A Designed Minibinder Against a Phage Gp6-like Head-Tail Connector Protein

The target is a gp6-like head-tail connector protein from a phage of Bacillales, and the sequence shown may be one domain of it. Connector proteins of this kind help join a phage's capsid to its tail. The binder is a minibinder of 86 residues.

Target sequence: MTQLNKLKLMLDIAADDASEDTGLTLLLDDAESDILIWTNRRVLPSALESAQRQVAVIRYNKQGVEGQTSHSEGGISRSFDDLPTGLQNVILGQRLAKLVGYAST
Starting binder sequence: SLSLLRAAAQLDSGEVFYFSFIIDEDDKEKRKELIEDIANLIIAKVQRRLRAEGRRPAKRIIINFVRERLDTGKPETATVEYDQNQ

A model of the two together, with the target as the first chain:
């Protein structure tokens, strides 16, 4: 089952209802990109596929709450700090070590 | 060609673990990737040691590497950070 179809199940959207597929795919892609940055990774591990969907759901549900203006305006927070603590811990638990200094003398 | 890679992995407690590796990678960018891979191996070994001692896993480990060349060049150094805090 694809991440999109799993996300649709989480949102109670029928599998054959494609009306939101483009927007949901964007939410999944943005969530993946953010998680890769937060974890110092180049490829999303399978252990974080559920975290990807959870971030997408949170952002999907926030679209209406922050939308006192048009849907085309930004304002959905993509900050790691805004995620639930349990989700933060899952994501940070998969963070890799990062080269932060290098000198060849 | 072969070189000696030495590592010192330091925890927030100030405790330090030492490691040595022989590596054979002449390409600078591939060698940086190899150092990151070795860093993740070191972290796994440290966390395993802590767990065996009944200790909580480390949330932050700083690893300083020194590569000793066989040629007349100066030493190569690298710092890798593992940090599960925000």
């Amino acid at each position: 089952m694809t991440q999109l179809n799993k996300l649709k199940l989480m949102l109670d959207i029928a599998a054959d209802d494609a009306s939101e597929d483009t927007g949901l795919t964007l939410l999944l892609d943005d969530a993946e990109s953010d998680i890769l940055i937060w974890t110092n990774r180049r490829v999303l591990p399978s252990a974080l596929e559920s975290a990807q969907r959870q971030v997408a759901v949170i952002r999907y549900n926030k679209q209406g709450v922050e939308g006192q203006t048009s849907h085309s305006e930004g304002g959905i927070s993509r900050s790691f700090d805004d995620l639930p603590t349990g989700l933060q811990n899952v994501i940070l638990g998969q963070r890799l070590a990062k080269l932060v200094g290098y000198a060849s003398t | 060609s072969l070189s000696l890679l030495r590592a010192a992995a330091q925890l927030d407690s100030g405790e330090v673990f030492y490691f040595s590796f022989i590596i054979d990678e002449d390409d600078k960018e591939k060698r940086k990737e190899l150092i990151e891979d070795i860093a993740n191996l070191i972290i796994a070994k440290v966390q395993r040691r802590l767990r065996a001692e009944g200790r909580r896993p480390a949330k932050r480990i700083i690893i300083n590497f020194v590569r000793e060349r066989l040629d007349t060049g100066k030493p190569e150094t690298a710092t890798v950070e593992y940090d599960q805090n925000q």

All structures and binding outcomes described here were computed, not measured, and whether any of these designs binds in reality is unknown.

The modelled site on the target centred on its final strand, Lys98 to Thr105, with the loop before it (Arg95 to Ala97), the end of a helix (Thr85 to Gln94), and Arg42 in a separate loop. The binder met it with two elements. Its strand 4, residues 74 to 83, lay along the target's strand and paired with it backbone to backbone. Its helix 1 placed Lys32, Glu36 and Asn40 over Leu99, Leu96 and Ala97. In each trial below, the changes were made to the working design, meaning the best design up to that point.

Trial 1. The changes were valine in place of Glu76, tryptophan in place of Tyr82 and isoleucine in place of Asn85. The predicted effect was neutral, and the working design stayed as it was. In strand 4, Glu76 had hydrogen-bonded to the target's Tyr102 and packed against Tyr102 and Ser104; valine kept only the packing. Tryptophan at 82 still covered Ala97, and added contact with Leu96 and a side-chain hydrogen bond to the backbone of Arg95. Residue 85 made only slight contact either way. Losses and gains may have offset one another, but the three changes cannot be separated.

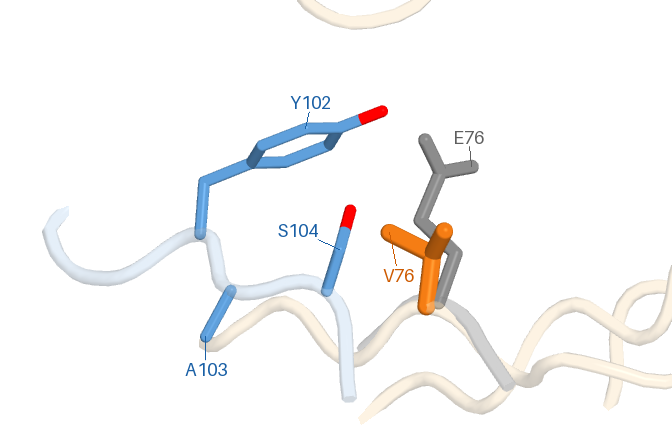
Valine in place of the binder's Glu76, with the old side chain in gray, the new one in orange and the target's Tyr102, Ala103 and Ser104 in blue. In every panel, a dashed line is a polar contact in that particular model; the description keeps to bonds found in a majority of the models.

Trial 2. Phenylalanine replaced both Lys32 and Glu76, and asparagine replaced Ala78. This variant was a poorer predicted binder and was not kept. Lys32, on helix 1, had packed against the target's Leu99 and Tyr102; Glu76 had bonded to Tyr102; Ala78, between them on the sheet side, had only grazed Leu99, Gly101 and Tyr102. The variant's complex could not be modelled reliably, so its new contacts are unknown. Two charged side chains had become bulky aromatics and a small one had become polar, and any of these may have contributed.

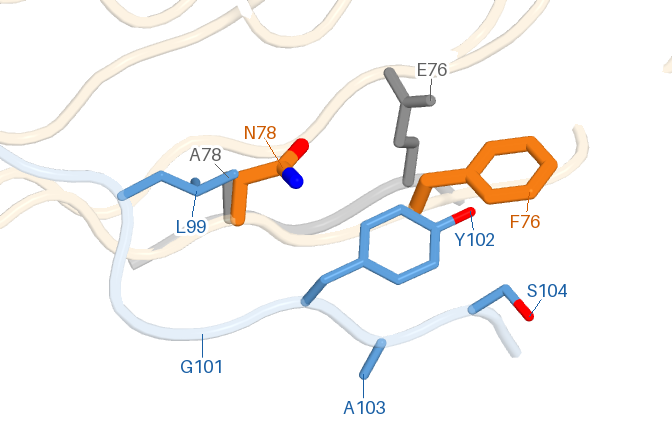
Phenylalanine in place of Glu76 and asparagine in place of Ala78, near the target's Leu99, Gly101, Tyr102, Ala103 and Ser104.

Trial 3. Methionine replaced Ala39, isoleucine replaced Ala78 and serine replaced Gln84. The variant ranked far lower in the predictions, and the working design was retained. Ala39 on helix 1 had lightly touched the target's Ala97, and Ala78 had made similarly light contacts on the strand. Gln84, in the loop after strand 4, had used its side chain to hydrogen-bond to the backbone of Leu92 and Gly93. No dependable model of the new complex emerged. Serine may be too short to replace glutamine's reach, and the larger side chains may have crowded the interface, but the trial does not show which change did the harm.

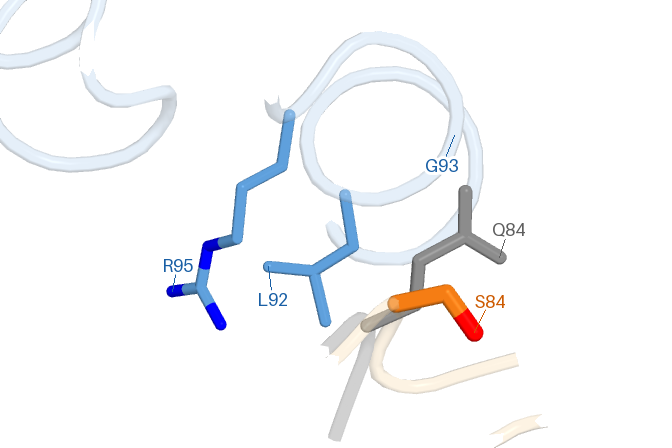
Serine in place of Gln84, laid onto the earlier design's pose, near the target's Leu92, Gly93 and Arg95.

Trial 4. Methionine in place of Val80 was predicted to bind more weakly, and it was set aside. Val80 sat in strand 4 against the target's Ala97, Lys98 and Leu99, and methionine touched the same three residues. The differences appeared on helix 1, where Lys32 and Glu36 lost their packing on Leu99 and Glu36 also lost its hydrogen bond to that residue's backbone. Methionine's greater length may have disturbed how the helix settled.

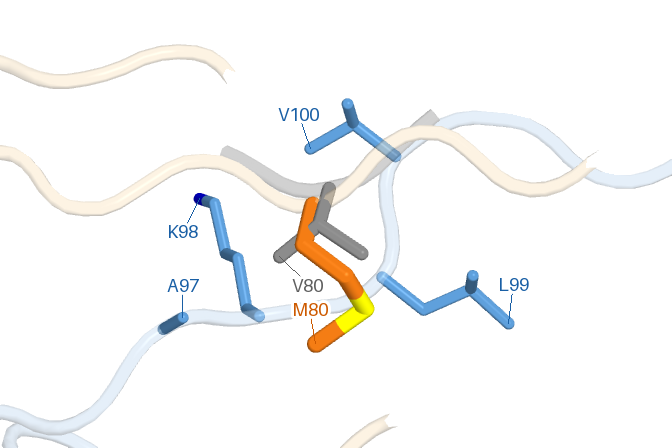
Methionine in place of Val80, near the target's Ala97, Lys98, Leu99 and Val100.

Trial 5. Isoleucine in place of Pro75 left the predicted binding essentially unchanged, so the working design kept its proline. Residue 75 lies near the start of strand 4, opposite the target's Thr105. Proline had made one hydrogen bond there through its backbone; isoleucine made that bond and a backbone-to-backbone one as well. Proline is generally a poor strand-pairing residue, which probably explains the extra bond, yet the bond brought no predicted advantage.

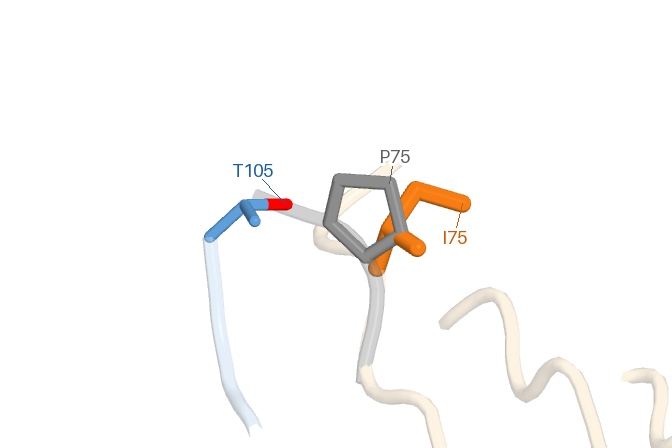
Isoleucine in place of Pro75, beside the target's Thr105.

Trial 6. Alanine replaced Arg48, isoleucine replaced Pro75 and valine replaced Thr79. Together they were predicted to stabilize the complex, and all three were carried forward. Arg48, on helix 1, had no steady contact with the target before or after. Isoleucine again paired more fully with Thr105. Valine at 79 kept threonine's backbone pairing with Val100 and Gly101 and its packing on Val100. Elsewhere, Glu76 gained a hydrogen bond to Ser104, and Gln84 one to the backbone of Arg95. Valine's less polar side chain may suit Val100 better, but only the isoleucine had been tried alone, with no effect, so the source of the gain remains open.

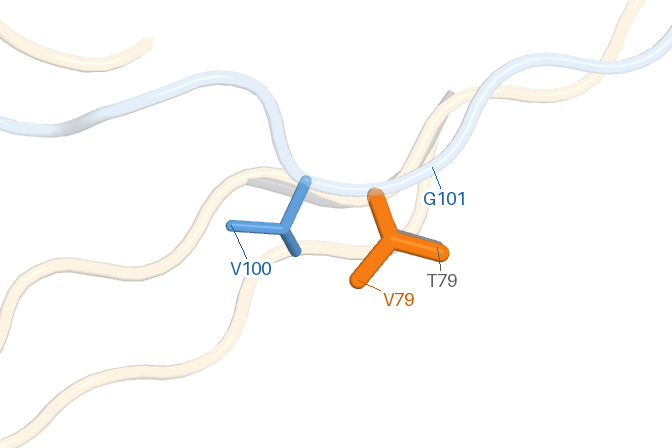
Valine in place of Thr79, beside the target's Val100 and Gly101.

Trial 7. Leucine in place of Ile75 made no real difference to the prediction, and isoleucine stayed. Both residues formed the same backbone hydrogen bonds with the target's Thr105. The two side chains are alike in size and greasiness, and contact here runs through the backbone, which would fit the flat result.

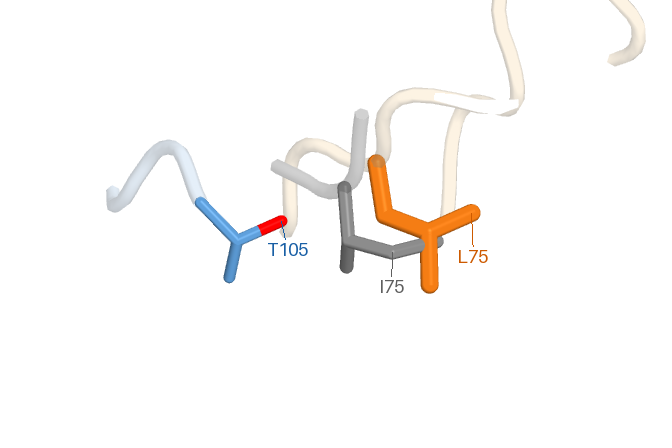
Leucine in place of Ile75, beside the target's Thr105.

Trial 8. With phenylalanine in place of Glu81, the design was a poorer predicted binder, and the change was dropped. Glu81, in strand 4, paired through its backbone with the target's Lys98 and packed on Val100; phenylalanine did both. What disappeared was Gln84's hydrogen bond to the backbone of Arg95. Losing a negative charge near Lys98 may also have counted, although no salt bridge between the two was modelled.

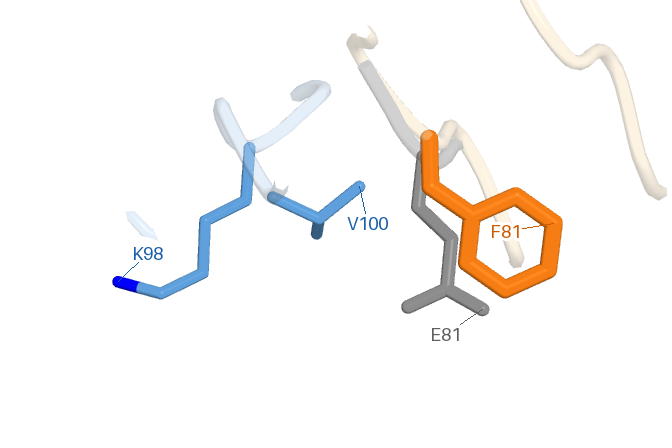
Phenylalanine in place of Glu81, near the target's Lys98 and Val100.

Trial 9. Arginine in place of Tyr82 was predicted to destabilize the complex severely, and the tyrosine was retained. Tyr82, near the end of strand 4, had packed on the target's Ala97. The variant gave no trustworthy picture of the complex. A positive charge is likely to be a poor exchange for an aromatic ring beside a small nonpolar residue, with the target's own Arg95 close by.

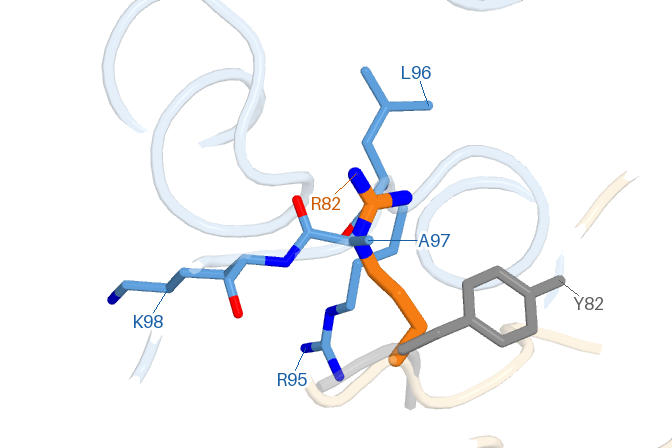
Arginine in place of Tyr82, laid onto the earlier design's pose, near the target's Arg95, Leu96, Ala97 and Lys98.

Trial 10. Glycine in place of Lys32 ranked level with the working design in the predictions, which therefore did not change. The lysine's packing on the target's Leu99 and Tyr102 was gone, as was Glu76's hydrogen bond to Tyr102. In their place, the backbones of Gly32 and Lys28 each hydrogen-bonded to Tyr102, and Asp37 formed a salt bridge with Arg42. These new contacts may have made up for the lost side chain.

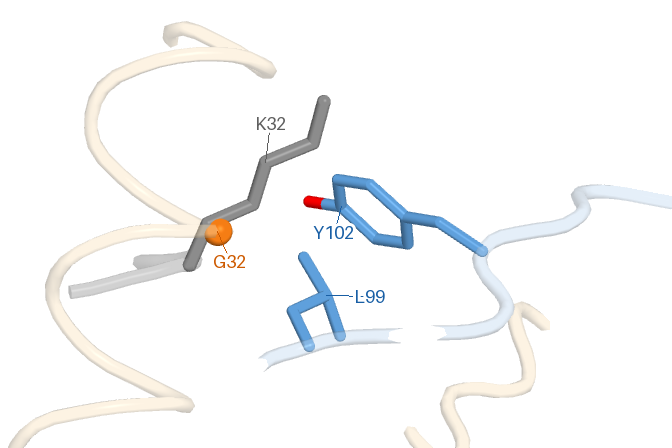
Glycine in place of Lys32, near the target's Leu99 and Tyr102.

Trial 11. Leucine in place of Lys28 was predicted to bind more tightly, and it joined the working design. Lys28, in the loop before helix 1, had packed on the target's Tyr102, whereas leucine made only slight contact with it. Some neighbouring contacts were lost: Lys32's with Tyr102 and Glu76's with Ser104. Others appeared: Glu29 packed on Tyr102, and Glu33 packed on Arg42 and formed a salt bridge with it. The predicted gain may therefore owe more to these acidic neighbours than to leucine's own touch.

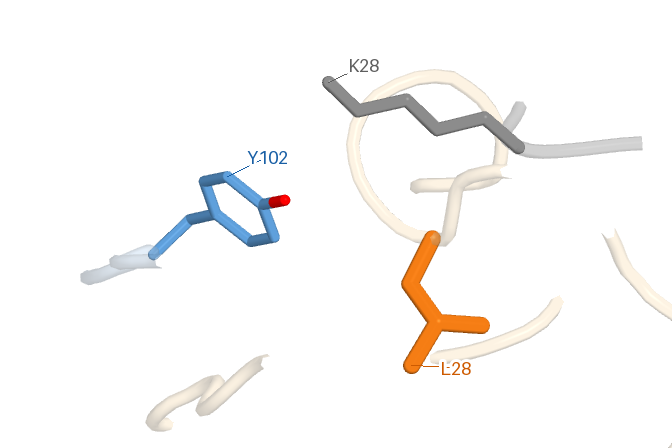
Leucine in place of Lys28, beside the target's Tyr102.

Trial 12. Methionine replaced Ala39, threonine replaced Ala78 and serine replaced Gln86. The predicted effect was strongly negative, and none of the three was kept. Ala39 and Ala78 had made only light contacts, with Ala97 and with Leu99, Gly101 and Tyr102 of the target. Gln86, the binder's last residue, had hydrogen-bonded to the target's Gln88 and packed on Leu92. The new complex could not be placed with confidence. Serine is smaller than glutamine and may have given up those contacts, but the alanine changes may be equally to blame.

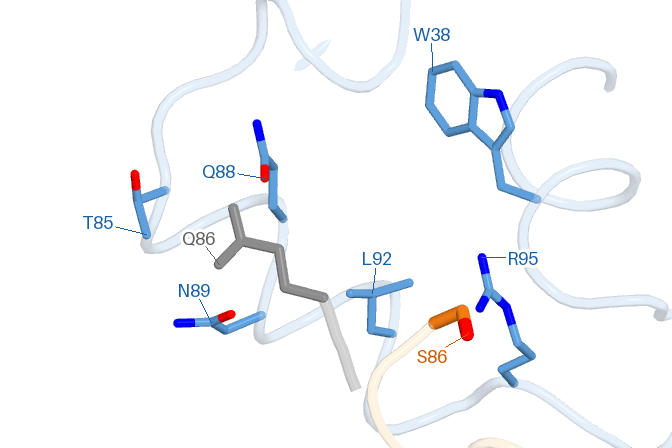
Serine in place of Gln86, laid onto the earlier design's pose, near the target's Trp38, Thr85, Gln88, Asn89, Leu92 and Arg95.

Trial 13. Glycine in place of Glu81 ranked far lower in the predictions, and the glutamate remained. As before, Glu81 had paired with the backbone of the target's Lys98 and packed on Val100. No reliable model of the glycine variant was obtained. Glycine removes both the side chain that packed and its charge, and its flexibility tends to weaken strands, so any of these may lie behind the loss.

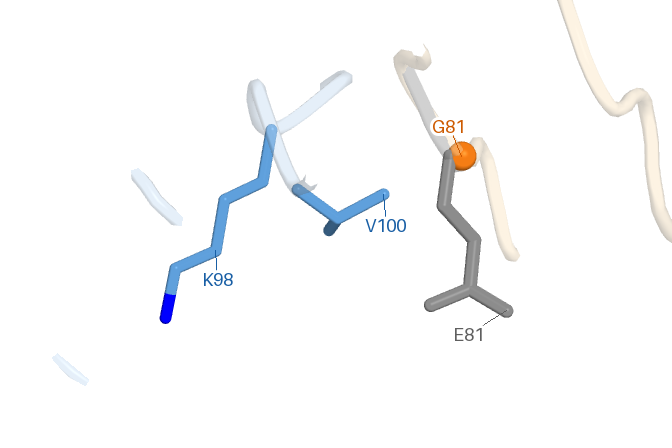
Glycine in place of Glu81, laid onto the earlier design's pose, near the target's Lys98 and Val100.

Trial 14. Leucine in place of Ile35 changed the predicted binding very little, and isoleucine was kept. From helix 1, either residue just brushed the target's Leu99. The swap exchanges one nonpolar side chain for another of the same size, so a small effect is unsurprising.

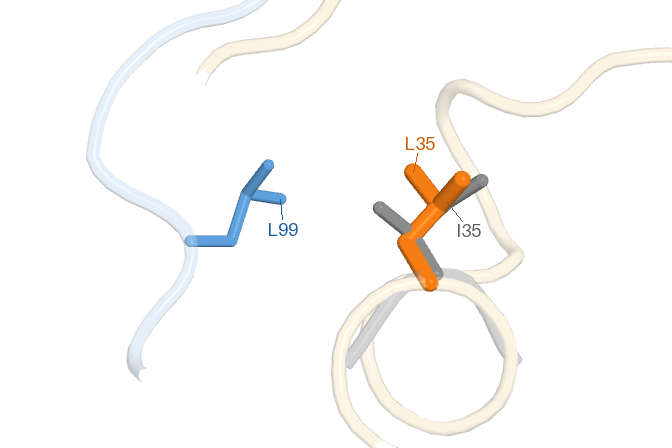
Leucine in place of Ile35, beside the target's Leu99.

Trial 15. Phenylalanine in place of Tyr82 was a better predicted binder, and it was carried forward. The tyrosine had packed on the target's Leu96 and Ala97; phenylalanine packed on Ala97 alone, so the contacts do not account for the gain. Phenylalanine keeps the aromatic ring without the polar hydroxyl, which may suit this nonpolar patch.

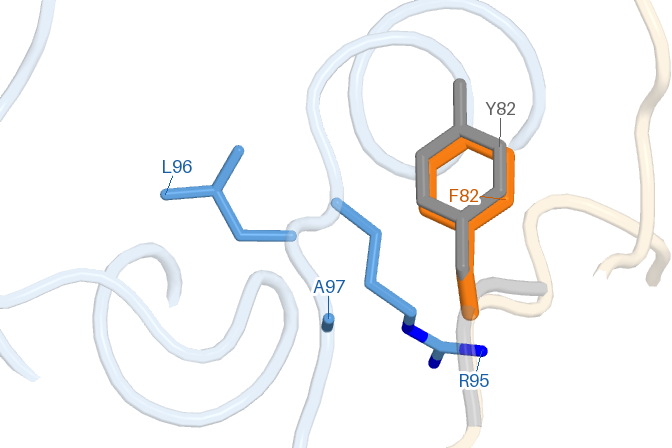
Phenylalanine in place of Tyr82, near the target's Arg95, Leu96 and Ala97.

Trial 16. Glutamate in place of Leu41 had no appreciable predicted effect, and the leucine stayed. Residue 41 is on helix 1 but had no steady contact with the target in either form. That would explain why even a switch from nonpolar to charged mattered so little.

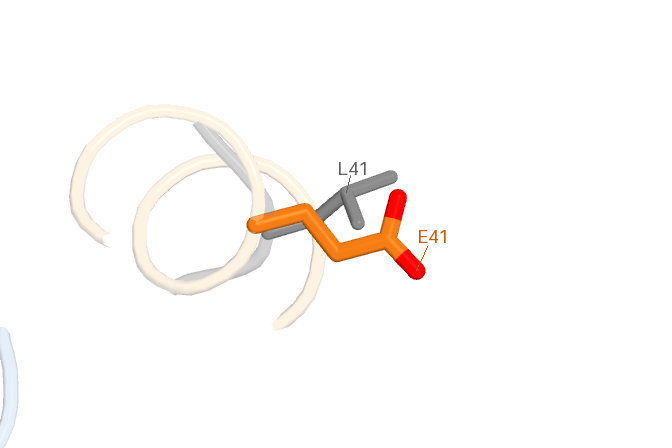
Glutamate in place of Leu41, with no target residue close enough to be drawn.

Trial 17. Leucine replaced Glu33, threonine replaced Ile43 and lysine replaced Arg51. The combination was predicted to bind more weakly, and the working design was left alone. Glu33 on helix 1 had packed on the target's Arg42 and formed a salt bridge with it; leucine did neither. Ile43 lost a faint contact with Ala97, and residue 51 touched nothing before or after. Glu29, Lys32 and Lys74 also lost packing, on Tyr102, Leu99 and Ser104, while Glu76 regained its packing on Ser104. An uncharged leucine cannot form a salt bridge with Arg42, which may be the main cost, though the changes were not tested apart.

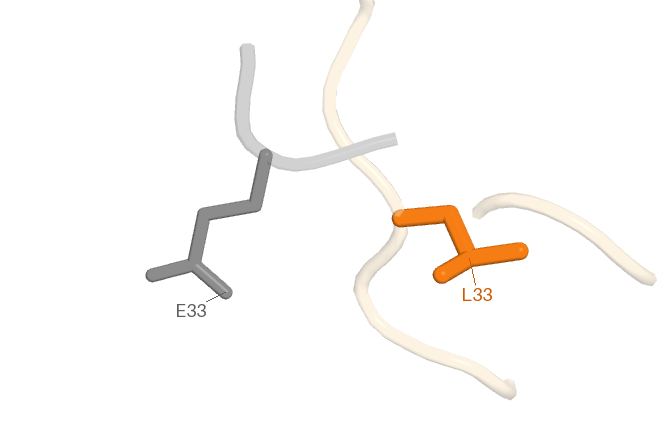
Leucine in place of Glu33, with the old binder laid onto the new pose and no target residue close enough to be drawn.

The best design overall was thus the working design after Trial 15. It carried leucine at 28, alanine at 48, isoleucine at 75, valine at 79 and phenylalanine at 82, and it ranked far higher in the predictions than the starting design.

Final binder sequence: SLSLLRAAAQLDSGEVFYFSFIIDEDDLEKRKELIEDIANLIIAKVQARLRAEGRRPAKRIIINFVRERLDTGKIETAVVEFDQNQ

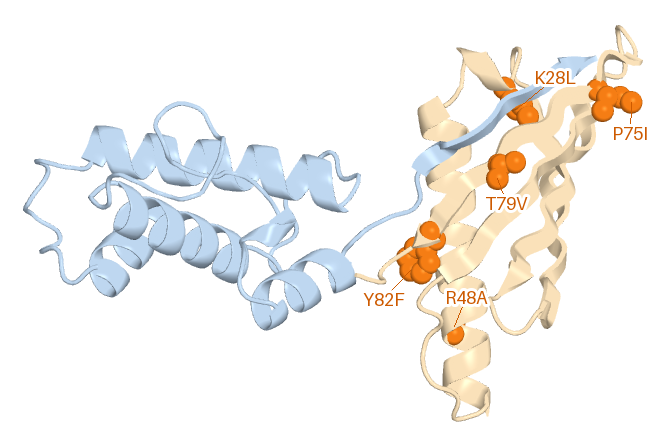
The whole final complex, with the target in pale blue, the binder in pale orange and the side chains that differ from the start as orange spheres.

What this target wants from a binder, as far as the predictions show, is first a strand that pairs with its final strand. Binder residues 75, 77, 79 and 81 carry that pairing. Position 75 accepted isoleucine or leucine equally, and proline did no worse when compared alone. Valine at 79 is compatible with the pairing, but its own benefit was never isolated.

Within that strand, side chains still matter. The predictions favor valine over the longer methionine at 80, and glutamate over phenylalanine or, above all, glycine at 81. At 82 they favor an aromatic residue, with phenylalanine ahead of tyrosine; arginine there is best avoided.

Around the strand, the target offers Arg42 to acidic side chains. Glu33 and Asp37 both formed salt bridges with it in the final model, and losing Glu33 coincided with weaker predicted binding, though alongside other changes. Glu36 and Asn40 hold the backbone of Leu99 and Ala97 with their side chains, but neither was ever varied. At 28, leucine was favored over lysine. Position 32 tolerated glycine, which suggests that its lysine is not essential.

Some advice must stay tentative. Every variant that enlarged Ala39 or Ala78 fared worse, so keeping them small looks prudent, but those changes always came in company. The same caution applies to Gln84 and Gln86, whose side chains reach the target's helix and the loop after it, and whose replacement by serine came only in losing combinations. Positions with little or no contact, such as 35 and 41, had little predicted influence and leave room for other needs.